The binder covers a patch of UPF0102 protein COV01_00555, from Candidatus Taylorbacteria, where a helix lies beside a pair of strands and hydrophobic side chains sit among lysines and arginines. All structures and binding outcomes here are computed by a model, not measured.

Target: MKRFSSKSQKLGLLGEDIACRYIKSKGFYVIERNYTKKWGEIDIIAQDKAQKLRFIEVKSACLPVRQVSRENIDDISRETSIRPEENMHPKKMERMARTVETYISENDFLGDWQIDLVTVFIDEVGKRAKVKLWEDIVL

Starting design, an 88-residue minibinder: MRREELERLERRIDALLAFVEELYRRGVEDEGEIRWARRAFEEIIEDAAVDIPPVIIFGEDPREALEAMIRELREVREEVREELRRAR

Backbone model:
Amino acid sequence: MKRFSSKSQKLGLLGEDIACRYIKSKGFYVIERNYTKKWGEIDIIAQDKAQKLRFIEVKSACLPVRQVSRENIDDISRETSIRPEENMHPKKMERMARTVETYISENDFLGDWQIDLVTVFIDEVGKRAKVKLWEDIVL
Amino acid sequence: MRREELERLERRIDALLAFVEELYRRGVEDEGEIRWARRAFEEIIEDAAVDIPPVIIFGEDPREALEAMIRELREVREEVREELRRAR
Repeated sequence: MKRFSSKSQKLGLLGEDIACRYIKSKGFYVIERNYTKKWGEIDIIAQDKAQKLRFIEVKSACLPVRQVSRENIDDISRETSIRPEENMHPKKMERMARTVETYISENDFLGDWQIDLVTVFIDEVGKRAKVKLWEDIVL
Repeated sequence: MRREELERLERRIDALLAFVEELYRRGVEDEGEIRWARRAFEEIIEDAAVDIPPVIIFGEDPREALEAMIRELREVREEVREELRRAR
């Protein structure tokens, strides 16, 4: 199956790069990107300052960033199909949980972990993006 | 944010904006200048993120990056000034 058009692929890669840069600025250490199994994938695996594992899903869209504020970013996320509830549909959650369990088992990890979502609103012309970290999204 | 923190943040924004505008005007003479500006910008954005959505400048061309920083710093400064007015 052809997963993406050239434009959609390019947007996803840019969004992931931006998310990684943001996570690093928060003091996270990025362990791995695009951890892929037959049953699912995880966009970013990172450790926060407290050594907690963060399994991070990234979603991005193109939007003039001057229209994005603290007060409206949640509403815009809902309107642009970058919405936490849509990304965390039960079937998606099941695949992600299975993939997380695989990673934990393969690495004999015994510490704390959580699943996060990073939403990225990209202004390609202005070379700016606004990001929001949604921590510990429900499984 | 507390008023004192917002006032310090505004002064930091003013200082960085003056520096970045000068870099843009005369041109970047070495890569260290823009690398320093990016780091200072990131620190300001992190400190402001309680009240303002975090912003990432992703342009690789120095002039584009400087233009984006200038625009964002001006916008953040206005938002900080608005918050200062509300803190009374």

The binder's short strand and the loop after it pair with the target backbone: binder P54, I56 and F58 hydrogen-bond to target V131, A129 and K127, respectively. Binder helices 2 and 3 add salt bridges to target K26 and R128. Each trial mutates, and is compared with, the best design so far, called the reference.

Trial 1 introduces R38W/I56L/R71N/R86L, which is predicted to impair binding severely. In the reference, binder I56 rests against target I18 and Y22, binder R38 lies near target R21, and binder R71 bonds to the backbone of target G126. Binder R86 only grazes the target. The model cannot place the variant reliably, and no single mutation can be blamed.

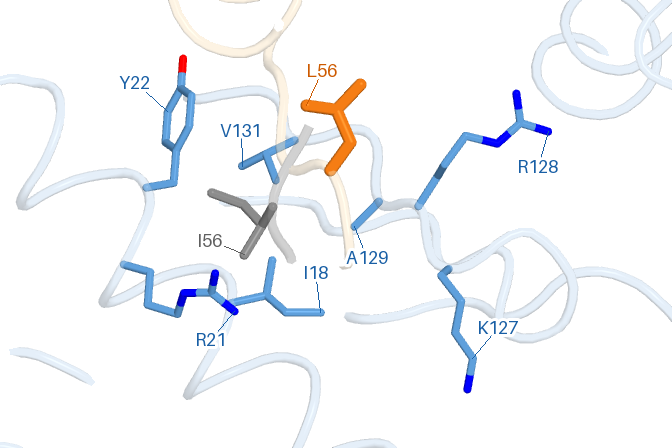
I56L beside target I18, Y22 and A129, with the old side chain gray, the new one orange and target residues blue. In every panel, a dashed line is a polar contact in that particular model; only those that persist from model to model count as bonds in the text.

If I57N is made, as in trial 2, the binder is expected to bind worse. Strand residue I57 lays its side chain against target R128 and bonds to target R21 through its backbone. The variant's position is uncertain, but polar asparagine may be a poor partner for the aliphatic stem of that arginine at 128.

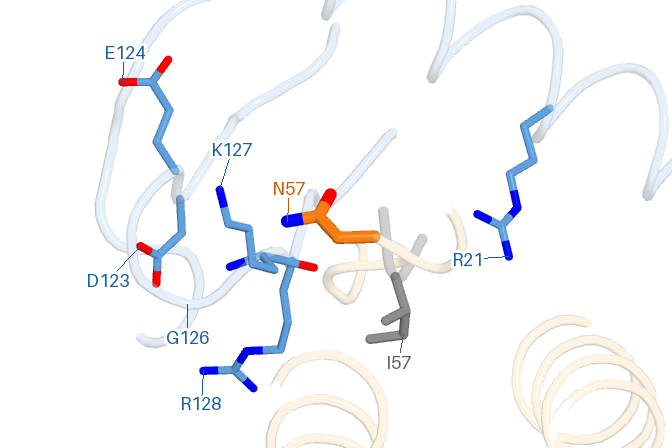
I57N with target R21, K127 and R128.

Per the model, R38K/P54E/I56R/R71V in trial 3 probably lowers affinity. Binder P54 and I56, which cover target Y22, both become charged, and valine cannot reproduce the bond from binder R71 to target G126. Position 38 stays positive. Charge on a hydrophobic patch is a plausible cost, though no dependable complex confirms it.

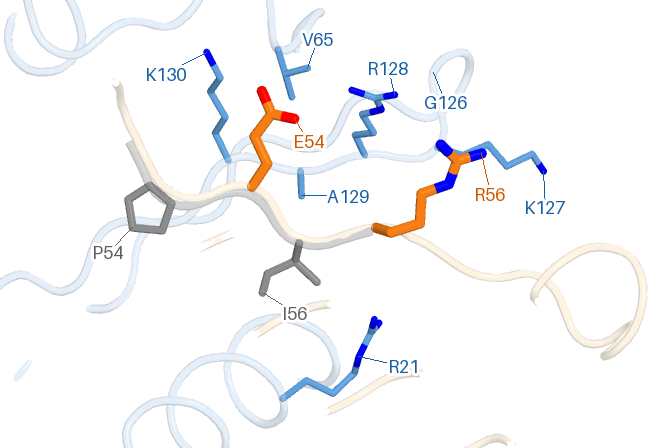
I56R and P54E with target R21, R128, A129 and K130.

Once V55N/I56L/I57L/G59P is in the sequence, in trial 4, predicted affinity is much lower. The original strand sets V55 against target K130, I56 against target I18 and Y22, and I57 against target R128. The mutations reshape or stiffen this segment and remove β-branched side chains, which favor extended backbones. Strand pairing may suffer, but the new contacts cannot be established.

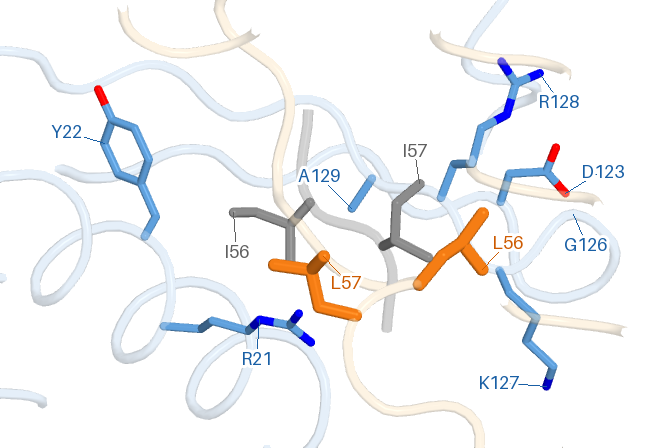
I56L and I57L with target R21, Y22, R128 and A129.

When introduced in trial 5, E42V/F58N/E64A/E75D greatly impairs modelled binding. Binder F58 normally fills a pocket lined by target L14, I18, I122 and A129, while binder E64 leans on target K127 and binder E75 pairs with target R128. Binder E42 has no regular partner. Losing the aromatic ring could be costly, although the mutations are not separated and the variant has no reliable placement.

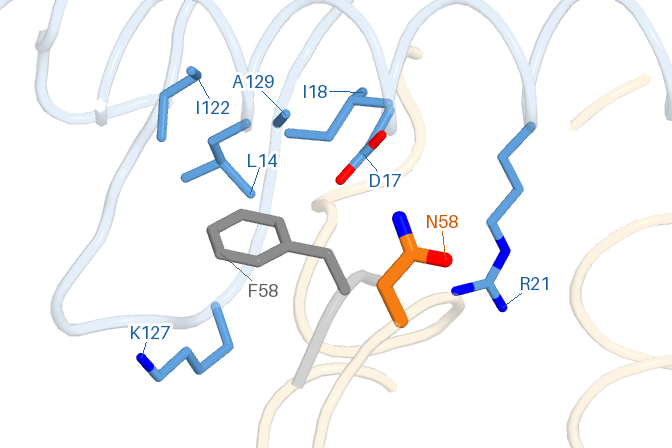
F58N with target L14, I18, I122 and A129.

If R38Y is made, as in trial 6, the binder is predicted to bind worse. R38, on binder helix 2, sits close to target R21, so removing its charge might seem helpful. The model instead loses confidence in the arrangement, and the contacts do not explain why.

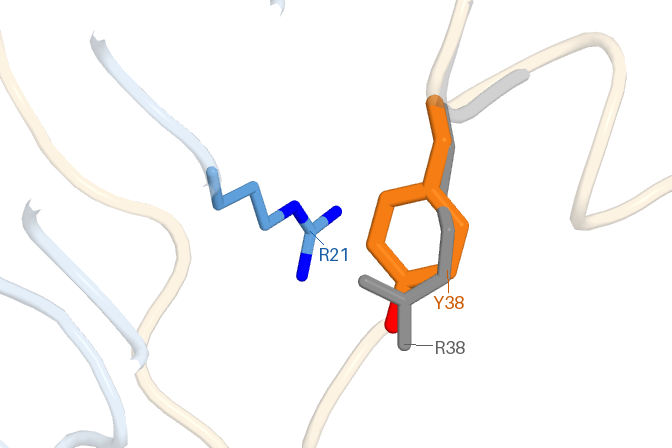
R38Y with target R21.

According to the model, E42D in trial 7 probably boosts affinity. The mutation shortens an acidic side chain on binder helix 2, in the vicinity of target R21. Neither residue holds a persistent contact with the target, so the gain has no evident structural cause. E42D is carried into the new reference.

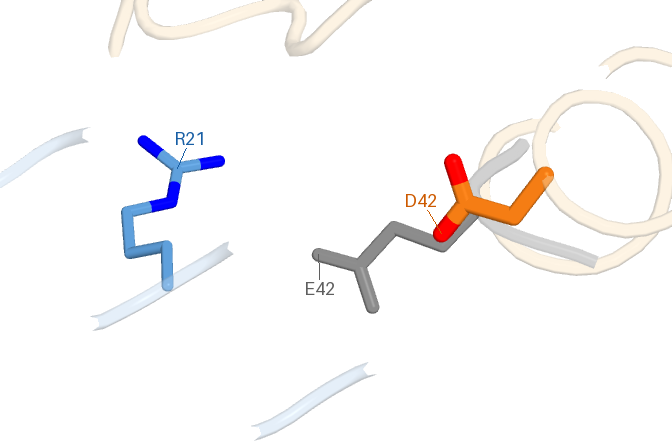
E42D with target R21.

With E75D in the sequence, in trial 8, computed affinity is lower. E75 on binder helix 3 forms a salt bridge with target R128 that the shorter aspartate apparently cannot reach. The binder shifts: its P54 leaves target Y22 and V131, and its I56 leaves target I18. New contacts, including a salt bridge from binder D42 to target R21, do not appear to compensate.

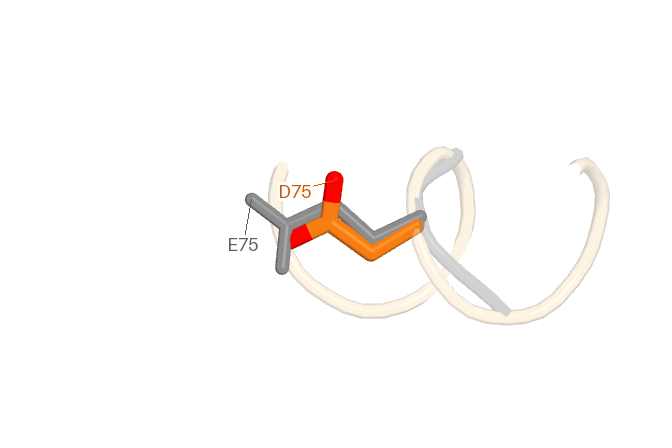
E75D, with no target residue near enough to be drawn.

Introduced in trial 9, A68M is predicted to impair binding severely. The small alanine on binder helix 3 sits directly against target R128. Methionine may be too bulky for that space, though the variant is modelled too uncertainly to show a clash.

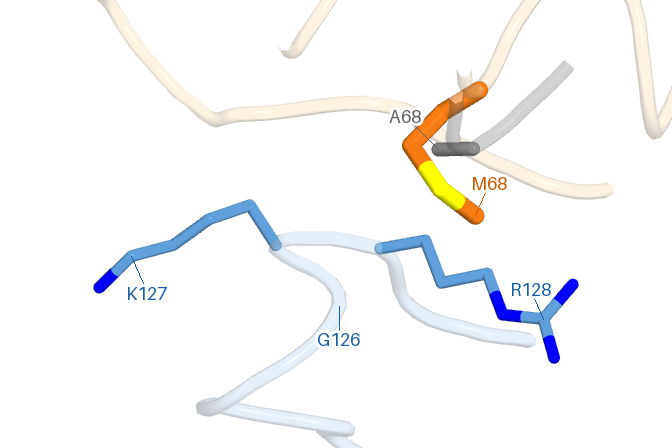
A68M with target G126, K127 and R128.

If I52V/I57L/G59M/E79Q is made, as in trial 10, the binder is expected to bind far worse. Binder I52 and E79 only brush target R70, and binder G59 brushes target K127, whereas binder I57 lies against target R128. No trustworthy complex emerges. Altered strand packing or the loss of a flexible loop glycine could contribute, but neither is isolated.

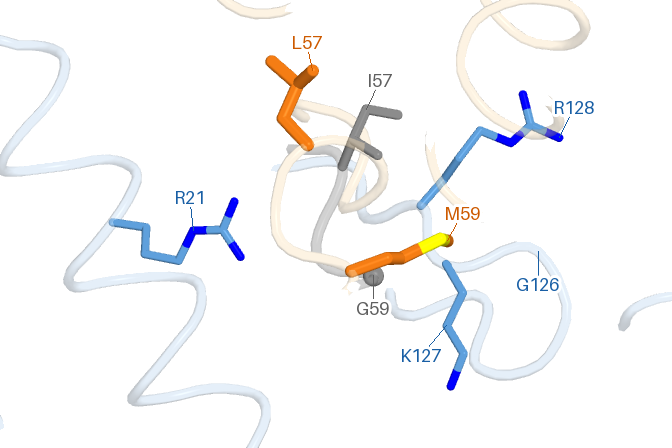
I57L and G59M with target R21, G126, K127 and R128.

Per the model, F58L in trial 11 probably lowers affinity. Leucine in this binder loop keeps the backbone bond to target K127 and still touches target I18, R128 and A129, but no longer reaches L14 or I122. Binder V55 gains contact with target R128. The pocket seems to need the length and flat face of phenylalanine as well as its hydrophobicity.

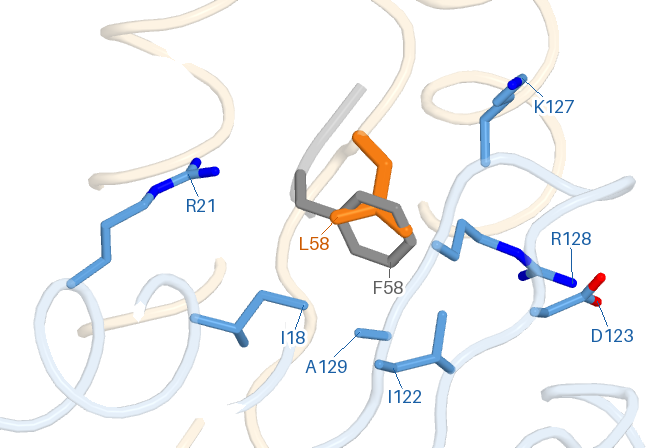
F58L with target I18, I122, K127 and A129.

Once E75R is in the sequence, in trial 12, predicted affinity is much lower. The mutation replaces the acidic partner of target R128 with another positive charge. The variant cannot be positioned with confidence, but loss of the salt bridge, perhaps compounded by repulsion, is consistent with the smaller decline for aspartate.

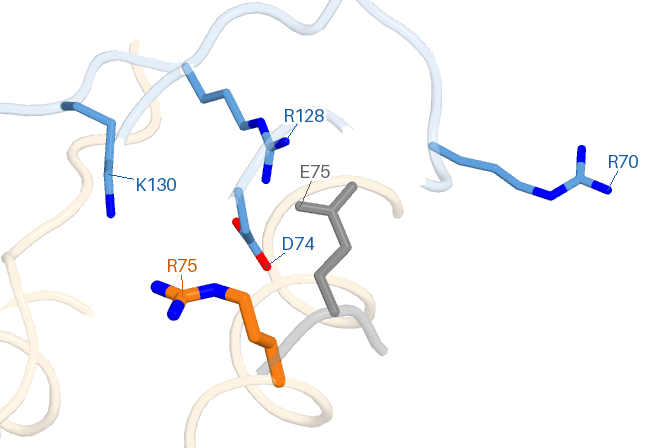
E75R with target R70, D74, R128 and K130.

When introduced in trial 13, I56W greatly impairs modelled binding. In the reference, this strand isoleucine nests among target I18, Y22 and V131 while its backbone pairs with target A129. The tryptophan's contacts are unresolved. Its large ring may not fit without prying the paired strands apart.

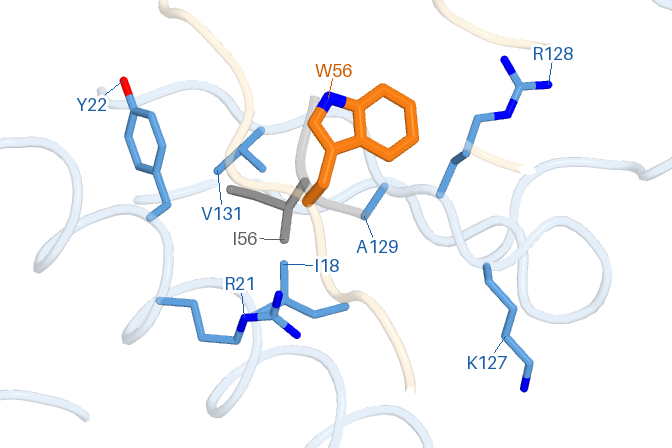
I56W with target I18, Y22, A129 and V131.

If D51I is made, as in trial 14, the binder is predicted to bind far better. D51, in the loop before the binder's strand, has no lasting target contact in the reference, and isoleucine only skims target R70. So light a contact does not explain so large a gain; an effect on loop conformation is one possibility. D51I joins E42D in the reference.

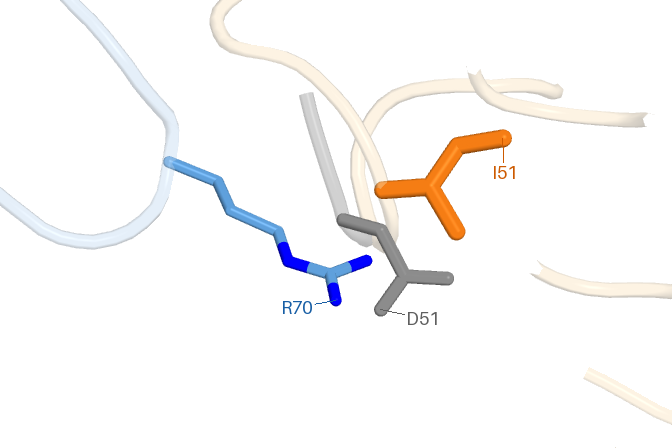
D51I with target R70.

The model indicates that E46P/V50K/I52R/A68Q in trial 15 probably lowers affinity. Binder R52 brings positive charge close to target K130, and binder K50 loses valine's faint contact with target R70. Binder Q68 trades packing against target K127 and R128 for a bond to the G126 backbone. Proline, which tends to disrupt helices, enters binder helix 2 near target S25 and K26. Binder D42 gains a salt bridge to target R21, but binder P53, I57 and E64 each lose packing. Any of the mutations could contribute.

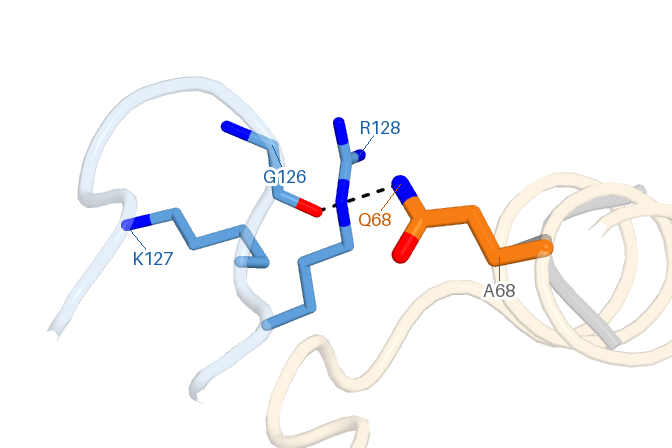
A68Q with target G126, K127 and R128.

With P54G in the sequence, in trial 16, computed affinity is essentially unchanged. Glycine gives up the proline ring's contacts with target Y22 and V131 but retains the backbone bond to V131. Elsewhere, binder E72 gains a salt bridge to target K130, and binder P53 leaves target I73. The backbone seems to matter more than the ring here. The reference keeps proline.

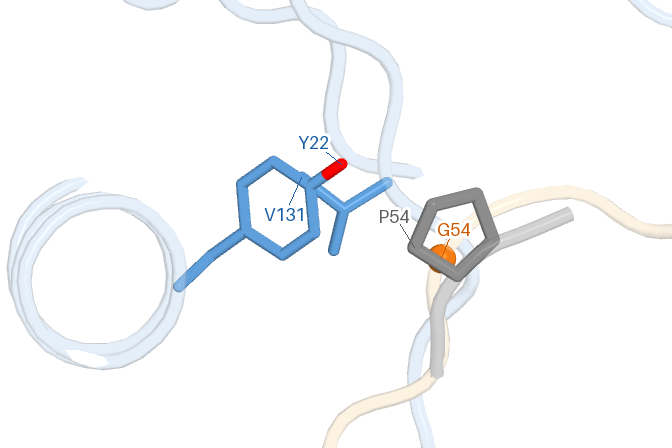
P54G with target Y22 and V131.

Introduced together in trial 17, I52V/P53L/P54G/E72S is predicted to improve binding. Binder P53 touches target S69, R70, I73 and K130, whereas L53 lies along target K130 and K132, whose aliphatic stems can suit leucine. Binder V52 has no stable contact, G54 keeps its backbone bond, and S72 replaces a salt bridge to target R128 with a hydrogen bond.

Binder V55 and I57 lose packing, but binder G59 gains a backbone bond to target K127 and binder E75 gains a salt bridge to target K130. These additions may underlie the gain. P54G alone is about neutral and the others are not tested singly, so credit goes to the set, all of which enters the reference.

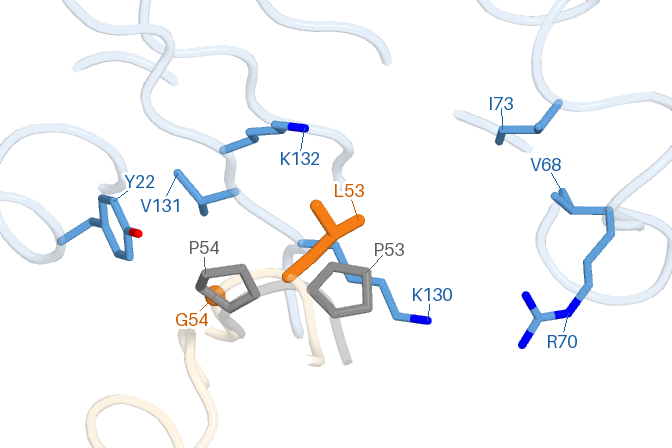
P53L and P54G with target Y22, K130, V131 and K132.

If E75Y is made, as in trial 18, the binder is expected to bind far worse. Binder E75 now bridges target R128 and K130, while tyrosine pairs with neither and merely grazes target S69. The bond from binder G59 to target K127 also disappears. Together with the aspartate and arginine variants, this suggests a need for both negative charge and reach.

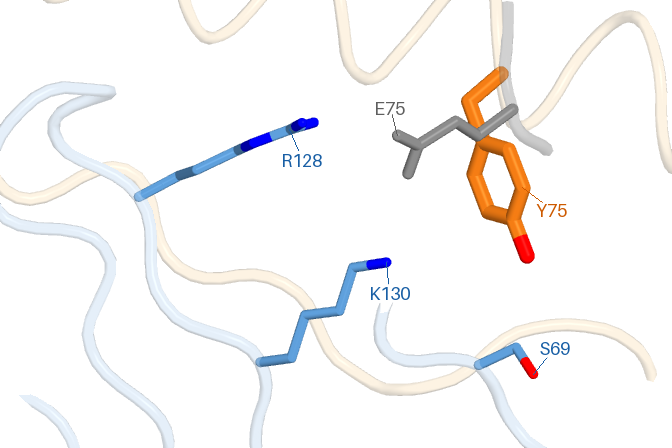
E75Y with target S69, R128 and K130.

Per the model, E64K in trial 19 probably leaves affinity about the same. Both side chains, on binder helix 3, rest against target K127, although the variant lacks the backbone bond from binder G59 to that residue. Tolerance of a charge reversal suggests that this contact depends more on packing than on charge. The mutation is not retained.

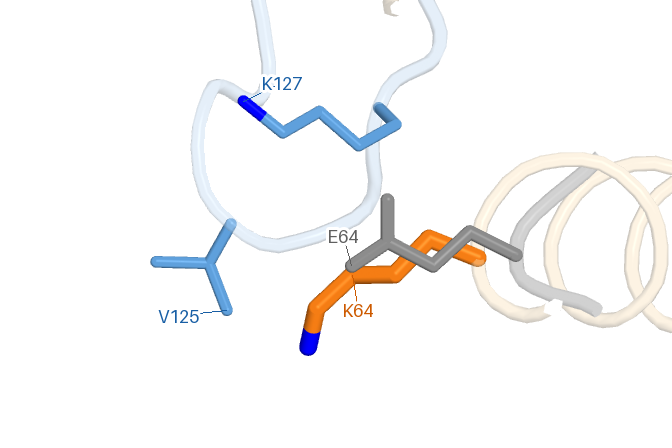
E64K with target V125 and K127.

The best design overall comes from trial 17 and carries E42D/D51I/I52V/P53L/P54G/E72S. It is predicted to bind far better than the starting design, with a confidently modelled interface.

Final design: MRREELERLERRIDALLAFVEELYRRGVEDEGEIRWARRAFDEIIEDAAVIVLGVIIFGEDPREALEAMIRSLREVREEVREELRRAR

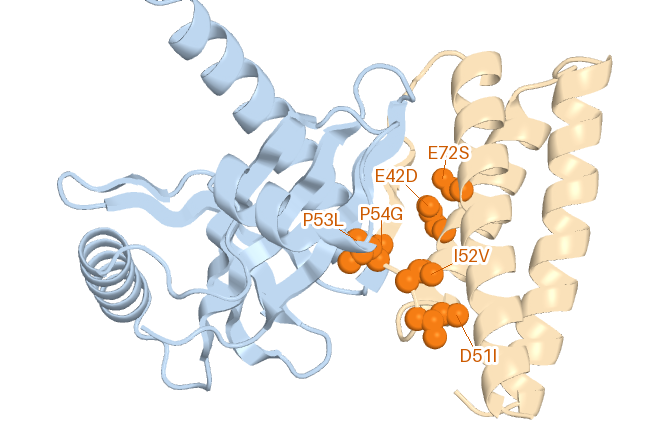
The final complex, with the target pale blue, the binder pale orange and side chains that differ from the start as orange spheres.

Against this target, the predictions favor a binder whose backbone at positions 54, 56, 58 and 59 pairs with target V131, A129 and K127. Hydrophobic side chains anchor that segment: isoleucine at binder 56 against target I18 and Y22, and phenylalanine at 58 reaching target L14 and I122. On binder helix 3, they favor glutamate at 75 to engage target R128 and K130, and a small residue at 68. Isoleucine at 57 and arginine at 38 are worth keeping, while aspartate at 42 and especially isoleucine at 51 help for reasons the contacts leave open. Leucine at 53 and serine at 72 are supported only as part of a set.

Binder position 54 tolerates glycine, and 64 tolerates lysine. The predictions argue against tryptophan at 56, methionine at 68, polar asparagine at 57, a smaller side chain at 58, and shortening, neutralizing or reversing the acid at 75.